The target is a glyoxalase-like domain-containing protein from the Terrabacteria group.

Target sequence: MATEIQISFDANDPPKLAGFWAQALGYVQQPPPPGFATWEEFAVKNNIPFDSVDDYAAIIDPDGRGPRFLFQRVPEGKTAKNRVHLDIRPGLDAVARLVSLGATRVREHNDQTGHWVVMLDPEGNEFCVS

Starting nanobody sequence: EVQLVESGGGLVQPGGSLRLSCAASGRTSDINAMGWYRQAPGKGRELVAGIKAFDGRTGYADSVKGRFTISRDNAKNTLYLQMNSLRPEDTAVYYCAFYSPLGALLGSEDWSYWGQGTLVTVSS

Modelled complex:
Amino acid sequence: MATEIQISFDANDPPKLAGFWAQALGYVQQPPPPGFATWEEFAVKNNIPFDSVDDYAAIIDPDGRGPRFLFQRVPEGKTAKNRVHLDIRPGLDAVARLVSLGATRVREHNDQTGHWVVMLDPEGNEFCVS
Amino acid sequence: EVQLVESGGGLVQPGGSLRLSCAASGRTSDINAMGWYRQAPGKGRELVAGIKAFDGRTGYADSVKGRFTISRDNAKNTLYLQMNSLRPEDTAVYYCAFYSPLGALLGSEDWSYWGQGTLVTVSS
């Protein structure tokens, strides 16, 4: 039995970055605890100081097959190329949609080794689309 | 599994000062916000002051701004409320609370922790 994994992102704006990846992957936002309709309602009704619930966000595969993504607020920005990145396979016709969601197209690669487009998410994390 | 114990309350005259302490024990690594709350007789519990764990940012209710100061000592795992220029309307039971929004996000039942309270009475 293979070990389960969770994907974790350091983010400057966890809810916003989670929103991008949810739409990119067909994932949904993890809901607040039972009894609350939104994370804002949860925070207000419990008098949580600052917007501290926004320091984390999570997205889940509604079909339960893919890993959970967790996004954690950090103060620093990205300063170098990531040495780990995601490869997602929605089809190359998704590139225009991903740009409209806030990604940046960097370059296309098409040769004997494969055909993909290198992109940046809204916080500049590299990922590949094929 | 976080336990909070408040101390430092008591009787004080108007214009006086008190320093409340909140000693925390147990695992606090996933706590990202802390606050002092108060509840006067017949009133709801209100947030008085908050402090954010990762950057130290503080916030205050308008009624205490300029008179109260929240601070923490990470080495002692203790939260403080310095209360100056006290007024009779500051009379209340004061509570500290620690929050784990990550705990709530991940479905933990233990996402907030509260002390039992310490009474502050401001009267001449």
């Amino acid at each position: 039995m293979a070990t389960e994994i969770q994907i974790s992102f350091d983010a400057n704006d966890p809810p916003k970055l989670a929103g991008f990846w949810a739409q990119a992957l067909g994932y949904v936002q993890q809901p607040p605890p039972p009894g609350f309709a939104t994370w804002e309602e949860f925070a207000v009704k419990n008098n949580i100081p600052f917007d501290s619930v926004d320091d984390y966000a999570a997205i889940i595969d509604p079909d339960g097959r893919g890993p959970r993504f967790l996004f954690q607020r950090v103060p620093e920005g990205k300063t170098a190329k990531n040495r780990v990145h995601l490869d997602i396979r929605p089809g190359l016709d998704a590139v225009a949609r991903l740009v409209s969601l806030g990604a940046t197209r960097v370059r296309e690669h098409n040769d004997q080794t494969g055909h993909w487009v290198v992109m940046l998410d809204p916080e500049g994390n590299e990922f590949c689309v094929s | 599994e976080v336990q909070l114990v408040e101390s430092g309350g008591g009787l004080v005259q108007p214009g006086g000062s008190l320093r409340l302490s909140c000693a925390a024990s147990g695992r606090t690594s996933d706590i990202n916000a802390m606050g002092w709350y108060r509840q006067a007789p017949g009133k709801g519990r209100e947030l008085v002051a908050g402090i954010k764990a990762f950057d130290g940012r503080t916030g205050y209710a308008d009624s205490v701004k300029g008179r109260f100061t929240i601070s923490r000592d990470n080495a002692k795992n203790t939260l403080y409320l310095q209360m100056n220029s006290l007024r009779p309307e500051d009379t209340a039971v004061y509570y500290c609370a620690f929050y784990s929004p990550l705990g709530a996000l991940l479905g933990s039942e233990d996402w907030s922790y509260w002390g039992q309270g310490t009474l502050v009475t401001v009267s001449s």

All structures and effects on binding described here are computed predictions, not measurements.

## Mutant 1: Gly50

With histidine in place of the binder's Gly50, predicted binding to the target is impaired. This CDR2 glycine just grazes the target's Pro49 and Phe50, and the mutant has no reliable bound pose. There may be too little room here for a large side chain.

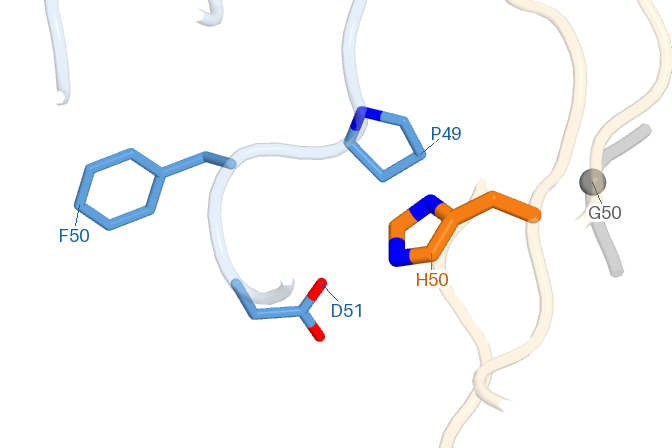
Histidine in place of Gly50 near target Pro49, Phe50 and Asp51, with the old residue gray, the new orange and the target's residues blue. These views use one predicted model apiece and draw its polar contacts as dashes; only those that persist from model to model count as bonds in the text.

## Mutant 2: Asn32, Gly50, Ile51

The mutant with serine in place of Asn32 and leucines in place of Gly50 and Ile51 is expected to bind less avidly than the running best. Asn32, in CDR1, hydrogen-bonds to target Asp55 and the backbone of Ser52, while Ile51 only brushes target Phe50. The mutant cannot be placed confidently, and the three effects cannot be separated.

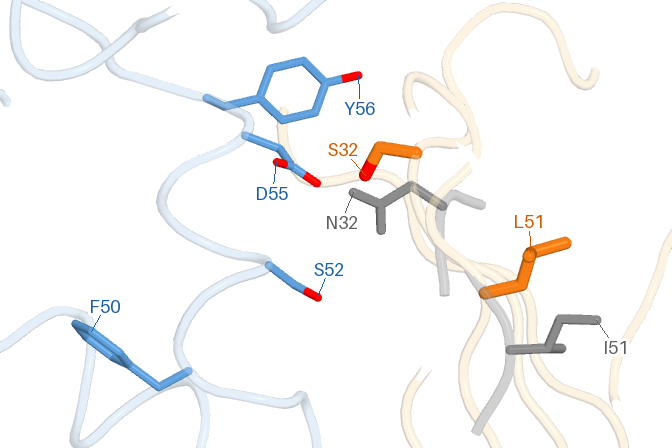
Serine in place of Asn32 and leucine in place of Ile51, with target Phe50, Ser52, Asp55 and Tyr56.

## Mutant 3: Arg57

According to the prediction, lysine in place of Arg57 makes the binder worse at holding the target. This CDR2 arginine lies against target Phe50, and with lysine the pose is uncertain. Both are positive, so the difference may be arginine's flat guanidinium group, which suits aromatic rings.

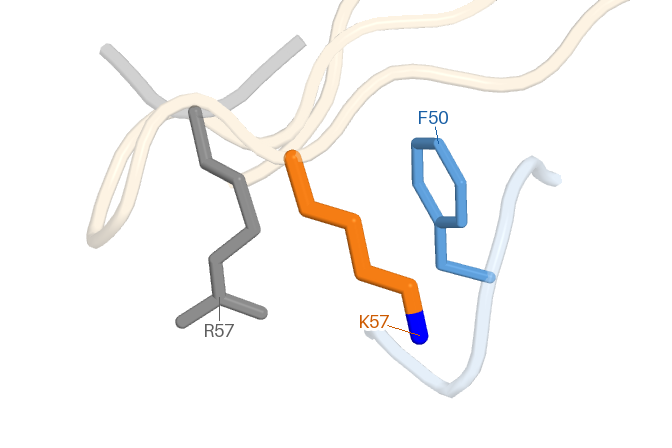
Lysine in place of Arg57, beside target Phe50.

## Mutant 4: Asn32

Once aspartate is introduced in place of Asn32, the modelled interaction weakens. Asparagine's hydrogen bonds to target Ser52 and Asp55 give way to an unsettled pose. Aspartate's side chain cannot donate such bonds and, in this setting, may be repelled by Asp55.

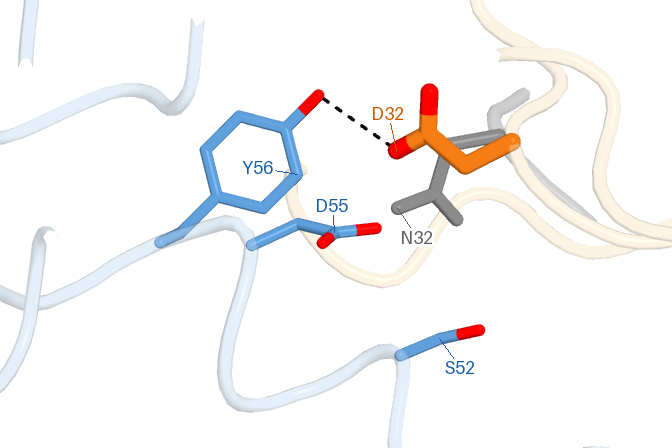
Aspartate in place of Asn32, with target Ser52, Asp55 and Tyr56.

## Mutant 5: Lys52, Pro101, Leu102

With glutamate in place of Lys52, aspartate in place of Pro101 and isoleucine in place of Leu102, the nanobody is predicted to bind worse. Lys52, in CDR2, rests on target Phe50 and forms a salt bridge with Asp55. In CDR3, Pro101 meets target Val53, and Leu102 meets target Tyr56 and Leu70. No dependable pose emerges. Charge reversal beside Asp55 is a plausible cause, though it is not tested alone.

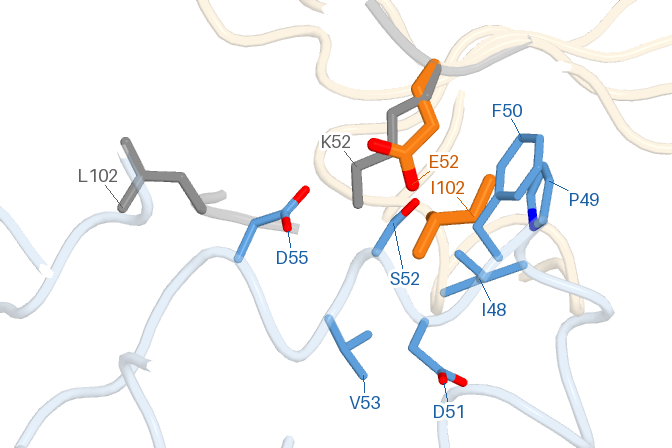
Glutamate in place of Lys52 and isoleucine in place of Leu102, overlaid on the earlier pose near target Phe50, Val53 and Asp55.

## Mutant 6: Arg57

Computed binding is impaired with isoleucine in place of Arg57. Arginine's contact with target Phe50 is again exchanged for an uncertain pose. Apparently neither a hydrophobic side chain nor a positive charge is enough to replace it.

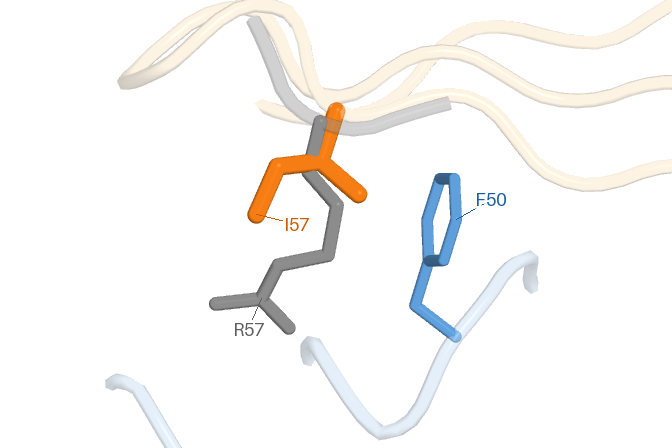
Isoleucine in place of Arg57, beside target Phe50.

## Mutant 7: Lys52, Phe54, Leu102

The mutant carrying leucine in place of Lys52, methionine in place of Phe54 and serine in place of Leu102 is expected to bind less avidly than the running best. Phe54, in CDR2, normally leans on target Arg73 and Pro75. The mutant gives up that ring, a salt-bridging charge and a hydrophobic side chain together, and any of these might explain its unreliable placement.

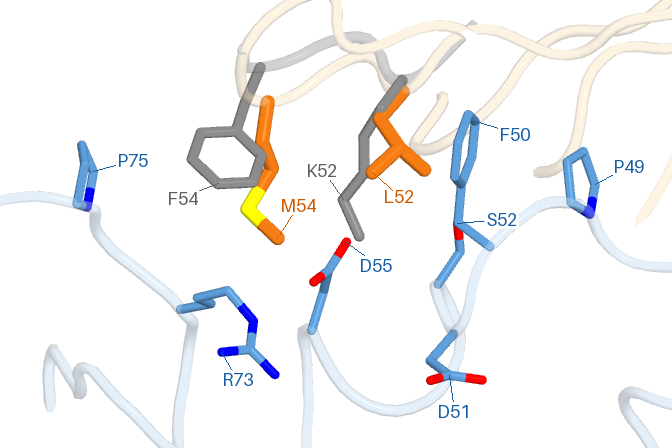
Leucine in place of Lys52 and methionine in place of Phe54, overlaid on the earlier pose near target Phe50, Asp55, Arg73 and Pro75.

## Mutant 8: Gly50, Lys52, Phe54

By prediction, tryptophans in place of Gly50, Lys52 and Phe54 leave the binder worse at holding the target. No convincing complex results. Three bulky rings may crowd CDR2, and none can replace the salt bridge to target Asp55.

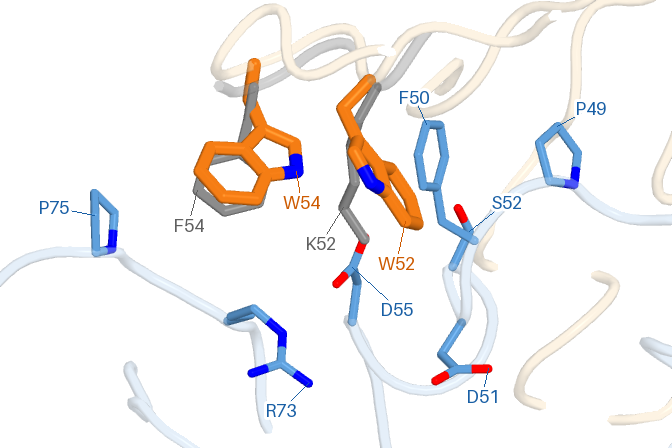
Tryptophans in place of Lys52 and Phe54, overlaid on the earlier pose near target Phe50, Asp55, Arg73 and Pro75.

## Mutant 9: Gly50

Once leucine alone stands in place of Gly50, the computed interaction weakens. As with histidine, the pose is uncertain, suggesting that the approach to target Pro49 and Phe50 needs a small residue here. The starting design remains the running best.

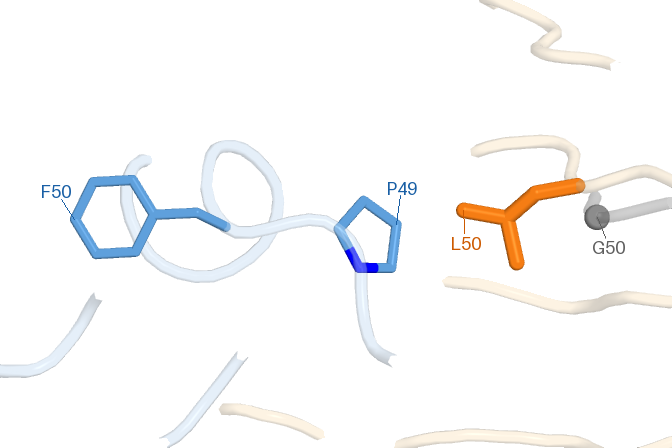
Leucine in place of Gly50, beside target Pro49 and Phe50.

## Mutant 10: Ala33, Gly59, Pro101

With aspartate in place of Ala33 and leucines in place of Gly59 and Pro101, the nanobody is predicted to bind better. In CDR1, Asp33 keeps alanine's contact with target Pro49, adds Phe50 and hydrogen-bonds to Ser52. In CDR2, Leu59 settles against target Phe50, which glycine hardly reached. Leu101 meets target Ser52 and Tyr56, where proline met Val53.

Elsewhere, Lys52 gains a hydrogen bond to target Ser52, while Leu105 loses its backbone bond to target Gln30. Fuller coverage around Phe50 may explain the gain, but no single mutation can be credited. All three are carried forward.

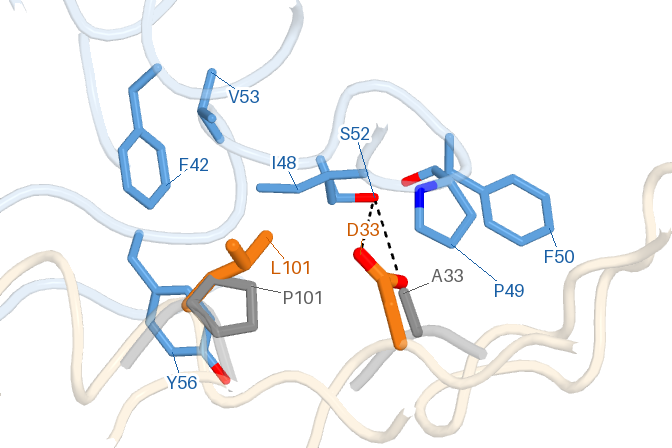
Leucine in place of Pro101 and aspartate in place of Ala33, with target Pro49, Phe50, Ser52, Val53 and Tyr56.

## Mutant 11: Ile51

Predicted binding is improved with tryptophan in place of Ile51. Both residues merely skim target Phe50, so direct contact does not explain the result. The effect may be indirect, since Leu59 now reaches target Pro49 and Leu105 recovers its bond to target Gln30. Trp51 joins the running best.

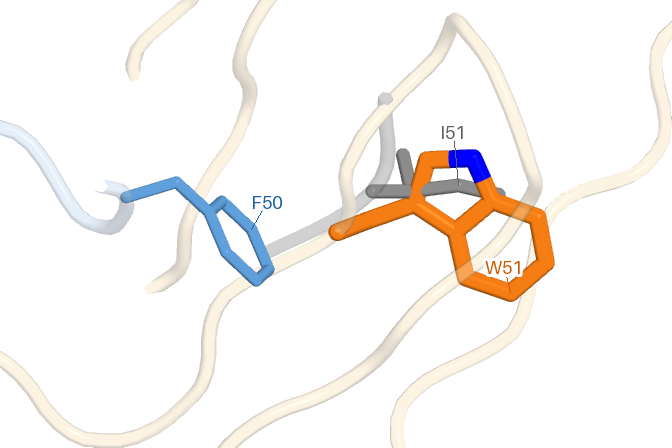
Tryptophan in place of Ile51, near target Phe50.

## Mutant 12: Asn32, Tyr99, Leu105

The mutant with aspartate in place of Asn32, phenylalanine in place of Tyr99 and valine in place of Leu105 is expected to bind far more avidly than the running best. Asn32 by now has only glancing contacts, whereas Asp32 lies against target Tyr56 and hydrogen-bonds to it. In CDR3, Phe99 retains target Ile48 and Pro49. Val105 retains target Trp39, Tyr56, Ala57 and Ala58 but drops the Gln30 bond. Leu101 adds target Val53, and Leu106 adds target Leu70 and a backbone hydrogen bond to Arg68.

All three mutations are kept, although Asp32 alone hurt the starting design. Perhaps asparagine is dispensable once its hydrogen bonds have faded, or perhaps the other two mutations supply the gain.

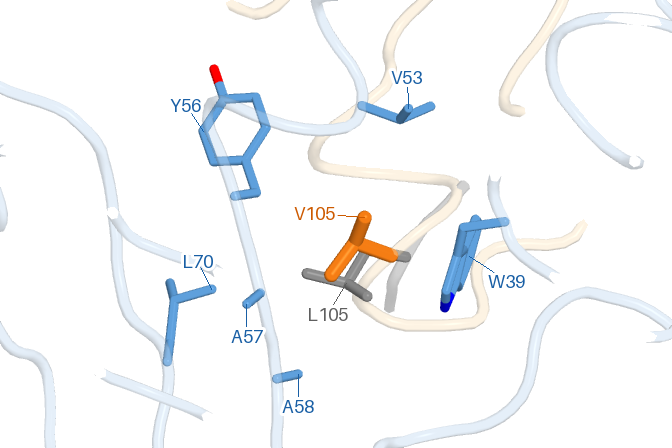
Valine in place of Leu105, with target Trp39, Tyr56, Ala57 and Ala58.

## Mutant 13: Asp32, Phe54, Phe99

According to the prediction, glutamate in place of Asp32 with leucines in place of Phe54 and Phe99 loosens the binder's hold. Glu32 loses target Tyr56, Leu54 trades target Pro75 for a faint touch on Arg73, and Leu99 scarcely reaches target Ile48 and Pro49. Asp33 slips off target Pro49 and Phe50 and sits near the like-charged Asp55, while Arg57 also loses target Phe50. Similar chemistry with different shapes seems to disturb the wider fit.

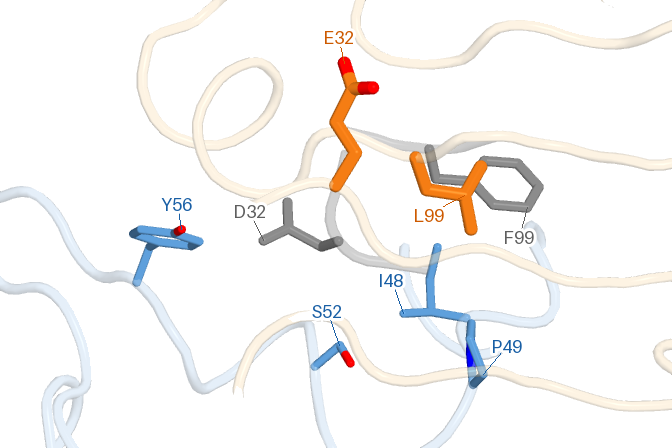
Leucine in place of Phe99 and glutamate in place of Asp32, with target Ile48, Pro49, Ser52 and Tyr56.

## Mutant 14: Lys52, Leu106, Trp111

Once glutamines are in place of Lys52 and Trp111, with isoleucine in place of Leu106, the modelled interaction weakens sharply. In the running best, Lys52 engages target Phe50, Ser52 and Asp55, Leu106 holds target Arg68 and Leu70, and CDR3's Trp111 covers target Phe42, Asn46 and Ile48. The mutant has no trustworthy pose, possibly because several anchors change at once.

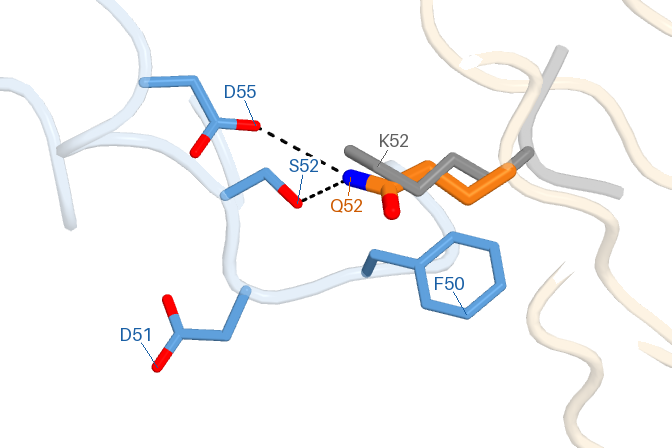
Glutamine in place of Lys52, with target Phe50, Asp51, Ser52 and Asp55.

## Mutant 15: Gly107

With arginine in place of Gly107, the nanobody is predicted to bind worse. This CDR3 glycine grazes target Gln30, and arginine only brushes target Pro33. Meanwhile Val105 loses target Ala57 and Trp111 loses target Ile48, suggesting that the larger, less flexible backbone neighbor shifts the loop for little return.

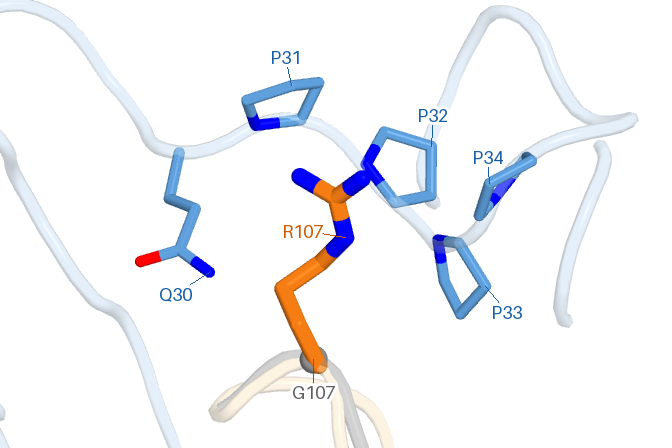
Arginine in place of Gly107, near target Gln30 and Pro31 through Pro34.

## The overall best

Mutant 12 is the best design, with predicted binding far better than at the start. It carries Asp32, Asp33, Trp51, Leu59, Phe99, Leu101 and Val105.

Final sequence: EVQLVESGGGLVQPGGSLRLSCAASGRTSDIDDMGWYRQAPGKGRELVAGWKAFDGRTLYADSVKGRFTISRDNAKNTLYLQMNSLRPEDTAVYYCAFFSLLGAVLGSEDWSYWGQGTLVTVSS

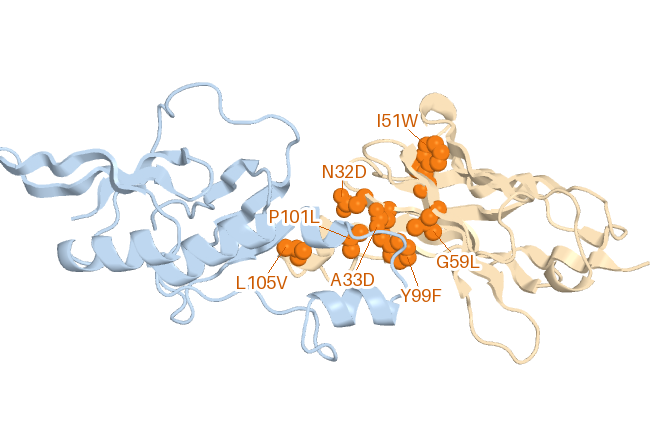
The final complex, with the target pale blue, the binder pale orange and side chains that differ from the start as orange spheres.

The predictions favor a binder that surrounds the target's Ile48, Pro49 and Phe50 with nonpolar surface, here from Leu47, Leu59, Phe99, Leu101 and Trp111. Hydrophobic CDR3 residues extend that cover: Leu102, Ala104, Val105 and Leu106 spread over target Trp39, Phe42, Tyr56 through Ala58, and Leu70. Tryptophan is favored at binder position 51 despite little direct contact.

The favored polar residues have specific partners. Lys52 pairs with target Asp55, Asp33 with target Ser52, Asp32 with target Tyr56, and framework Tyr37 with the backbone of target Asn47. Arg57 both rests on target Phe50 and forms a salt bridge with Asp51.

Single mutations argue against bulk at binder position 50, lysine or isoleucine at 57, arginine at 107, and aspartate at 32 without its accompanying changes. Less directly, the combined mutations suggest keeping the positive charge at 52 and the aromatic rings at 54, 99 and 111.